# Fitting a nanobody to the helices and loops of CheD

Greasy side chains and charged ones sit side by side at this site on CheD, a chemotaxis protein from Gammaproteobacteria. Its helices present leucine and isoleucine among arginines and glutamates, next to a proline-rich loop. A binder has to cover the hydrocarbon without stranding the charges away from water.

The target sequence: MTAQQSSFLNLAPGDFVYGIRGKQKYFTVLGSCISLVLWHPASRFYAMCHYINPQTPPGESSCSLVKGRYADQVLPYLEKQVLKHQINPAELELTLCGGASSAAADSLARHYQIARLNIEVAHEFIRKNQWQIKLEDTGGQLARRLRFDSNTGELEVVTVYTRTSSYE

The starting binder, a 120-residue nanobody: QVQLQESGGGLVQAGGSLRLSCAASGSTYGALITGWYRQAPGKQRELLASISFLGFTGYADSVKDRFTISRDNAKNTVYLQINSLKPEDTAVYYCNSAYLIGIFHFDDYWGQGTQVTVSS

Backbone model:
């Protein structure tokens, strides 16, 4: 997978990045997982994550290291970076992508419930911060491939026309 | 350690209603997904309804119009309202709390069950 995109770095499940005036292009493939991309044009601040689970499991004790696989850890951590850089929330551009499930027609399917929860925890977090989504491509049954240039803020979402179970 | 206590079962005449309760203790995070199941003698355990920690519900087609799942986060309790009961609903009813411990790997906790008997 990574060898096919020599100029792009794979943002693997659980990875996250942030900075100002980045030098890297990233890609990620999203089944039930979610990527939230933050872009601030004026400062060229960027952040991007790929979380898998809506919340940290009860048996996983507190740790100083943020685990990017959990929405309840990575999302507040990225918010802290936005605040640390004193970014005006009205100028922040958000892309929310992912949360697909091949079982979306079955309300009892755990795969569907996880995918839905991954979307909804992001919505609750964004609403709580009074941020606005510029682009949202979430839900459904089809996976997405997301590409992001941390230098320019350019972003592309492409639907993958294969089963989402391959990307979960 | 998570412990689940079901209550609210009993004997009821056909057409009647019961409210089953599943009280959780020993957990500060709550289950990601809580489900109500039932098992009649000689039959496989079947999932009837589920509710997530954000309140999203799901139902089996066989009970969708008669059963309602809900939760009270302050009491760490999930309820199953079971209406228009039929003799075929006679079973032991179990609650299950599912905790996500990996990519689609769950740690499941079960209560001991509460008997529902529907007389004709």
């Amino acid at each position: 997978m990574t060898a096919q995109q020599s100029s792009f770095l794979n943002l693997a499940p659980g990875d996250f990045v942030y900075g100002i005036r980045g030098k890297q292009k990233y890609f990620t493939v999203l089944g039930s997982c979610i990527s939230l991309v933050l872009w601030h044009p004026a400062s060229r601040f960027y952040a991007m994550c790929h979380y898998i689970n809506p919340q940290t499991p009860p048996g996983e004790s507190s740790c100083s290291l943020v685990k990017g696989r959990y929405a309840d850890q990575v999302l507040p951590y990225l918010e802290k970076q936005v605040l640390k850089h004193q970014i005006n929330p009205a100028e922040l551009e958000l892309t929310l992508c992912g949360g697909a499930s091949s079982a979306a027609a079955d309300s009892l399917a755990r795969h569907y419930q996880i995918a839905r929860l991954n979307i909804e925890v992001a919505h609750e977090f964004i609403r709580k911060n009074q941020w606005q989504i510029k682009l949202e491509d979430t839900g459904g049954q089809l996976a997405r491939r997301l590409r992001f240039d941390s230098n320019t803020g350019e972003l592309e979402v492409v639907t993958v026309y294969t089963r989402t179970s391959s990307y979960e | 350690q998570v412990q689940l206590q079901e209550s609210g079962g009993g004997l009821v005449q056909a057409g009647g209603s019961l409210r089953l309760s599943c009280a959780a203790s020993g957990s500060t995070y709550g289950a990601l997904i809580t489900g109500w199941y039932r098992q009649a003698p000689g039959k496989q355990r079947e999932l009837l309804a589920s509710i997530s920690f954000l309140g999203f519900t799901g139902y089996a087609d066989s009970v969708k119009d008669r059963f309602t799942i809900s939760r009270d986060n302050a009491k760490n309790t999930v309820y199953l309202q079971i209406n228009s009961l039929k003799p075929e609903d006679t079973a032991v009813y179990y609650c299950n709390s599912a905790y996500l411990i990996g990519i689609f790997h769950f740690d499941d906790y079960w209560g001991q069950g509460t008997q529902v008997t529907v007389s004709s």

All structures and binding effects here were predicted by computer, not measured in a laboratory. Residues are numbered sequentially along each chain, not by an antibody scheme. A script chose the mutations, making each in the best binder so far, called the reference.

## Trial 1: L54T

The L54T variant's affinity was estimated to be lower than the reference's. In the binder's CDR2, Leu54 had rested against the target's helical Leu117 and Glu120. Threonine still touched Leu117 and hydrogen-bonded to Glu120, but that bond apparently did not repay the loss of nonpolar surface.

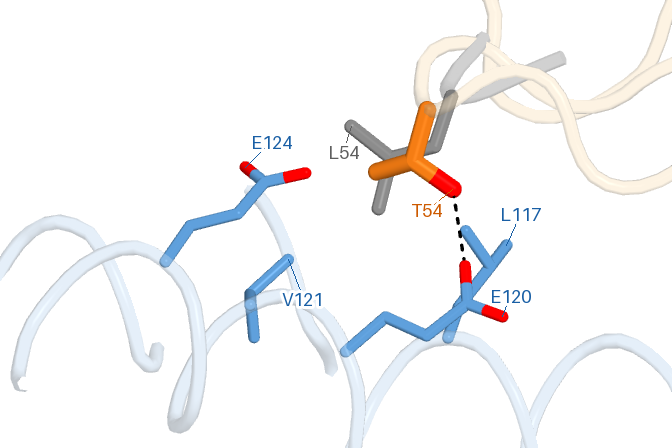
L54T beside target Leu117, Glu120, Val121 and Glu124, with the old side chain gray, the new one orange and target residues blue. The close-ups each come from a single predicted structure, whose polar contacts are dashed; a bond that most other predictions lack is treated as absent in the text.

## Trial 2: A98L

With A98L, the nanobody was predicted to be a much looser binder. Ala98 in CDR3 had only grazed the target's Arg110, and the leucine variant could not be placed reliably on the target. There may be too little room here for a branched side chain.

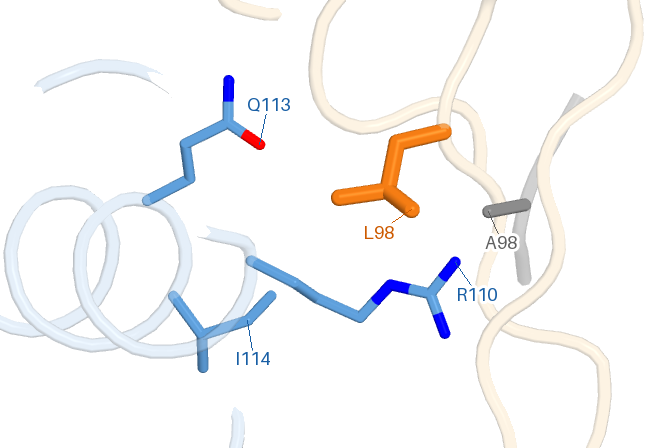
A98L with target Arg110, Gln113 and Ile114.

## Trial 3: G58Y

Under G58Y, the modelled interface became far weaker. Gly58 in CDR2 had lightly brushed the target's Ser107 and Leu108, whereas tyrosine skimmed Arg116. CDR3 gained some contacts, but the binder's Ser50 lost its hydrogen bond to the target's Gln113, and its Leu54 left Leu117 and Glu120. The ring probably pushed CDR2 off its seat.

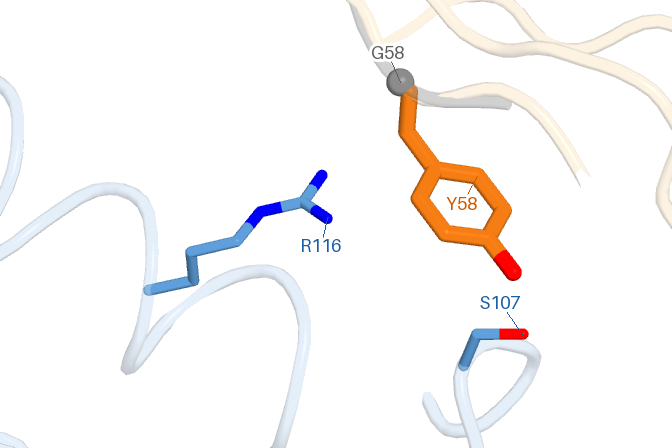
G58Y with target Ser107 and Arg116, the old binder laid onto the new pose.

## Trial 4: L54P

The predicted consequence of L54P was greatly weakened binding. Proline kept leucine's contact with the target's Leu117 but not with Glu120. The whole binder shifted, and its Tyr99 lost the target's Pro58. Besides being shorter, proline constrains the backbone, which may have distorted CDR2.

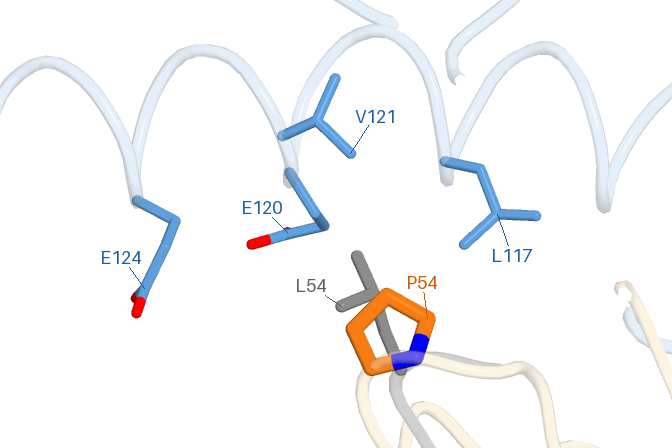
L54P with target Leu117, Glu120, Val121 and Glu124.

## Trial 5: Y59V

Y59V likely made a poorer binder than the reference, by computation. The backbone of Tyr59 in CDR2 had hydrogen-bonded to the target's Ser107, while valine only just reached Ser107 and Leu108. Valine offers the same backbone groups, so the effect was presumably indirect, perhaps through local shape.

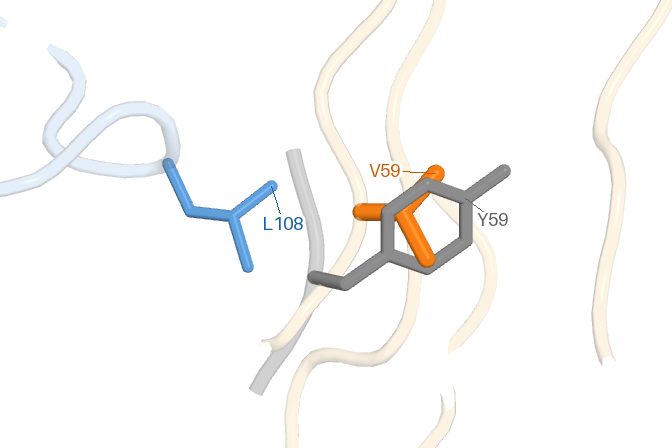
Y59V with target Leu108.

## Trial 6: L54G

The affinity of L54G was estimated to fall below the reference's. Leucine's contacts gave way to a backbone hydrogen bond with the target's Glu120, which also bonded to the binder's Ser52. Meanwhile, the binder's Leu32, Ser52 and Phe53 lost the target's Ile114, Leu117 and Gln55, respectively. As with threonine, polar bonds seemed a poor exchange for hydrophobic cover.

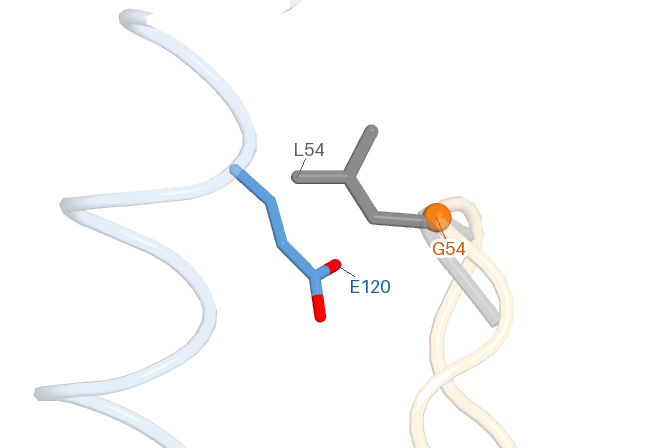
L54G with target Glu120, the old binder laid onto the new pose.

## Trial 7: L54F

Evaluating L54F gave a binder predicted to be about as tight as the reference. Phenylalanine kept the target's Leu117 and Glu120 and reached on to Val121 and Glu124. Other contacts came and went, with the binder's Phe53 losing the target's Gln55 and Leu117, so gains and losses may have cancelled. Together, the variants suggested that position 54 needs a sizeable hydrophobic side chain. Leucine stayed.

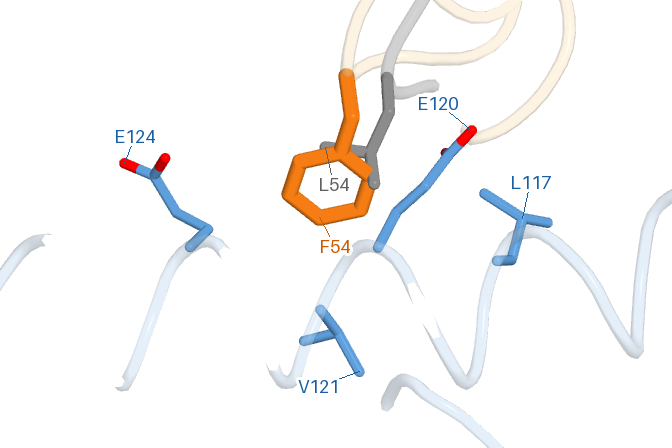
L54F with target Leu117, Glu120, Val121 and Glu124.

## Trial 8: F106Y

Under F106Y, the computed interface weakened sharply. Phe106 in CDR3 had lain against the target's Arg110 and Ile114, and tyrosine kept only Arg110. Nearby contacts rearranged, with the binder's Phe104 trading the target's His111 for Ile52. A hydroxyl is costly to bury without a partner, and this spot may have offered neither partner nor space.

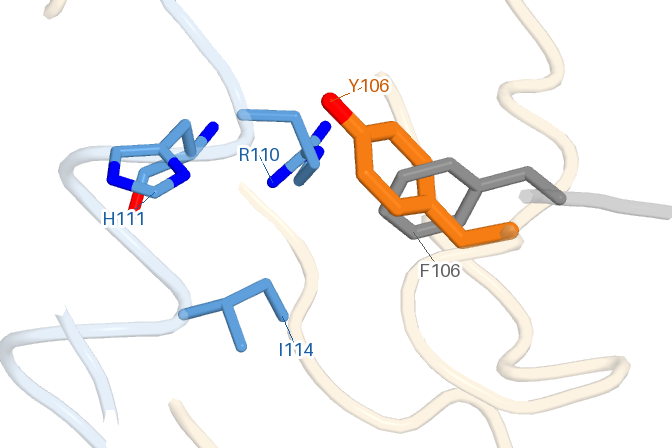
F106Y with target Arg110, His111 and Ile114.

## Trial 9: G58Q

The consequence of G58Q was a large drop in predicted binding. Where the binder's glycine had sat near the target's Ser107 and Leu108, glutamine left no dependable binding arrangement. A flexible polar chain thus fared as badly as an aromatic ring, pointing to a shortage of space or a need for glycine's backbone freedom.

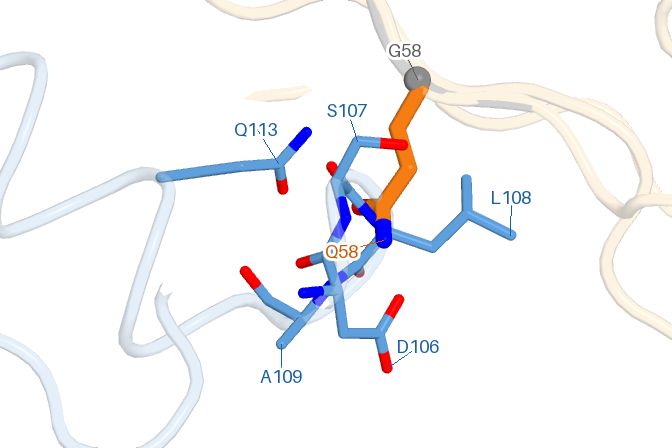
G58Q with target Asp106, Ser107, Leu108, Ala109 and Gln113, the variant laid onto the earlier design's pose.

## Trial 10: S52D

S52D likely made a better binder, according to the prediction, and became the reference. Like serine, the CDR2 aspartate lay against the target's Leu117, and the contacts did not explain the gain. The binder's Tyr59 even lost its backbone hydrogen bond to the target's Ser107, so that bond alone probably did not account for the Y59V result.

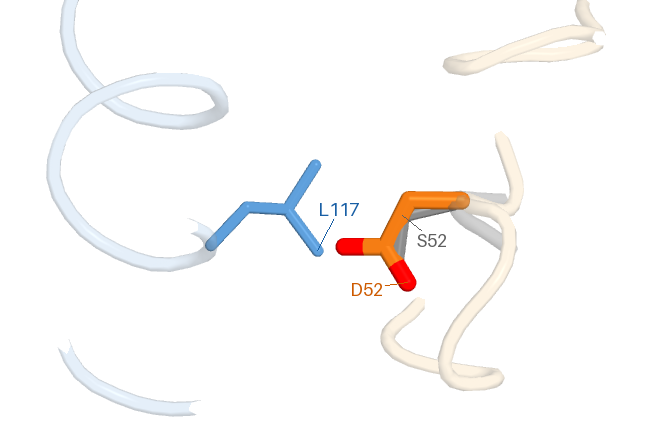
S52D with target Leu117.

## Trial 11: F106Y

With Asp52 now in the binder, the F106Y variant's affinity was estimated to be far below the reference's. Phenylalanine had contacted the target's Arg110 and Ile114, but with tyrosine no credible complex emerged. A penalty in both backgrounds strengthened the inference that the hydroxyl did not fit.

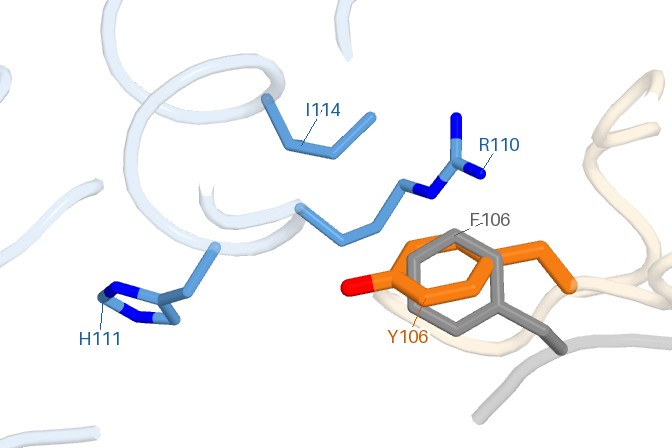
F106Y with target Arg110, His111 and Ile114.

## Trial 12: F104W

F104W produced a binder predicted to be tighter than the reference, and it was carried forward alongside S52D. Phe104 in CDR3 had touched the target's His111, Ile114 and Glu168. Tryptophan kept His111 and Ile114 and exchanged Glu168 for Ser32. Its broader ring plausibly filled the space between helix and loop more completely.

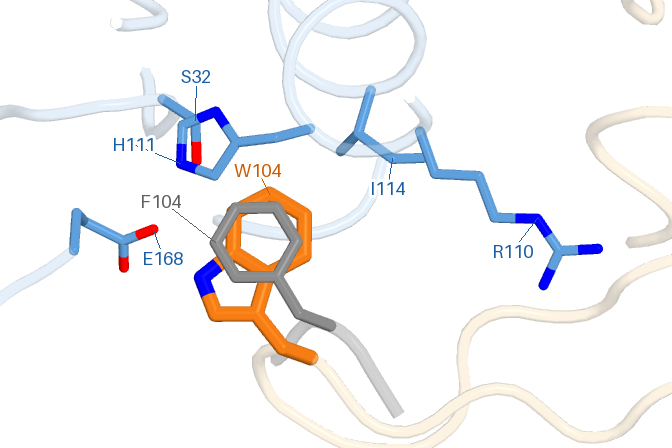
F104W with target Ser32, Arg110, His111, Ile114 and Glu168.

## Trial 13: F56Y

Under F56Y, the modelled interface became neither clearly stronger nor weaker, and the reference stood. Either ring at this CDR2 position lay along the target's Arg116 and Glu120, polar surroundings that probably accommodate a hydroxyl easily. The binder's Trp104 also gained a hydrogen bond to the target's Glu168, without evident benefit.

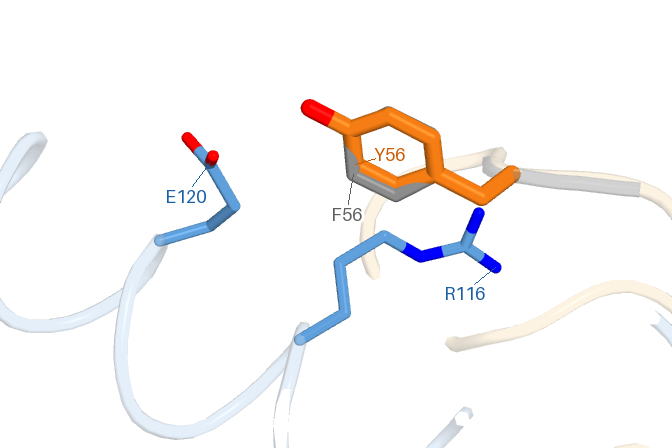
F56Y with target Arg116 and Glu120.

## Trial 14: D108R

The expected consequence of D108R was severely weakened binding. Asp108 in CDR3 had formed a salt bridge with the target's Arg110, and the arginine variant had no trustworthy placement. Reversing the charge presumably turned attraction into repulsion, although added bulk could also have contributed.

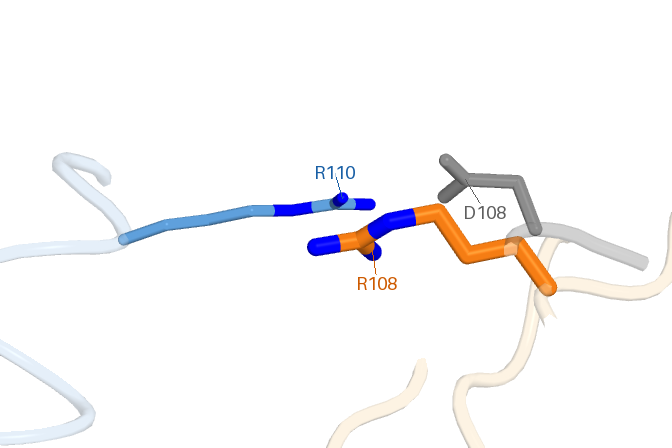
D108R with target Arg110, the variant laid onto the earlier design's pose.

## Trial 15: I101V

I101V left the binder likely on par with the reference in predicted affinity, and it was not kept. Both isoleucine and valine at this CDR3 position touched the target's Pro57, so isoleucine's extra carbon seemed dispensable. A new contact between the binder's Trp104 and the target's Tyr167 brought no clear advantage.

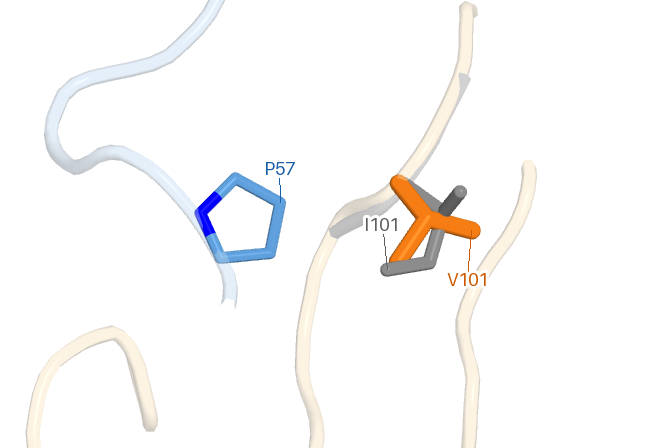
I101V with target Pro57.

## The resulting design

The best design was S52D+F104W, predicted to bind far better than the starting nanobody, with a confidently modelled interface.

Its sequence: QVQLQESGGGLVQAGGSLRLSCAASGSTYGALITGWYRQAPGKQRELLASIDFLGFTGYADSVKDRFTISRDNAKNTVYLQINSLKPEDTAVYYCNSAYLIGIWHFDDYWGQGTQVTVSS

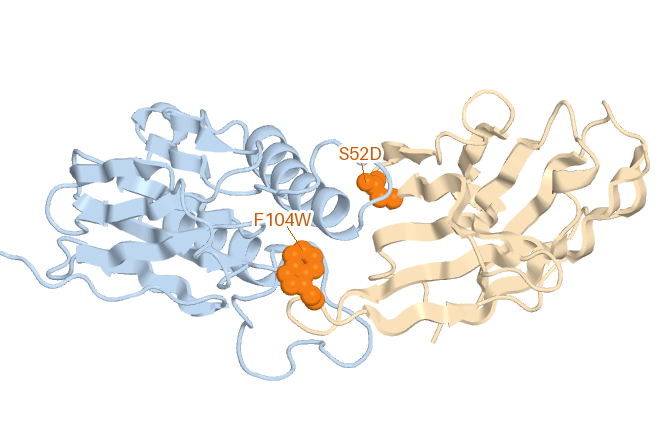
The whole final complex, target pale blue and binder pale orange, with the side chains that differ from the start as orange spheres.

## What CheD wants from a binder

Around the target's Arg110, His111 and Ile114, the predictions favor aromatic rings and a complementary charge. In the binder, that means tryptophan at 104, phenylalanine at 106 and aspartate at 108. Along the target's Arg116, Leu117 and Glu120, they favor leucine or phenylalanine at binder position 54 and phenylalanine or tyrosine at 56. Aspartate is preferred over serine at 52, for unclear reasons.

At the target's Pro57, either isoleucine or valine serves at binder position 101. The final model also has the binder's Ser50 and Asn96 hydrogen-bonding to the target's Gln113 and Arg110, respectively, though neither was varied.

The predictions favor keeping the binder's Gly58 and Ala98 small and retaining Tyr59 over valine. They argue against a hydroxyl on the ring at 106, a positive charge at 108, and threonine, glycine or proline at 54, even where the swap brings a new hydrogen bond.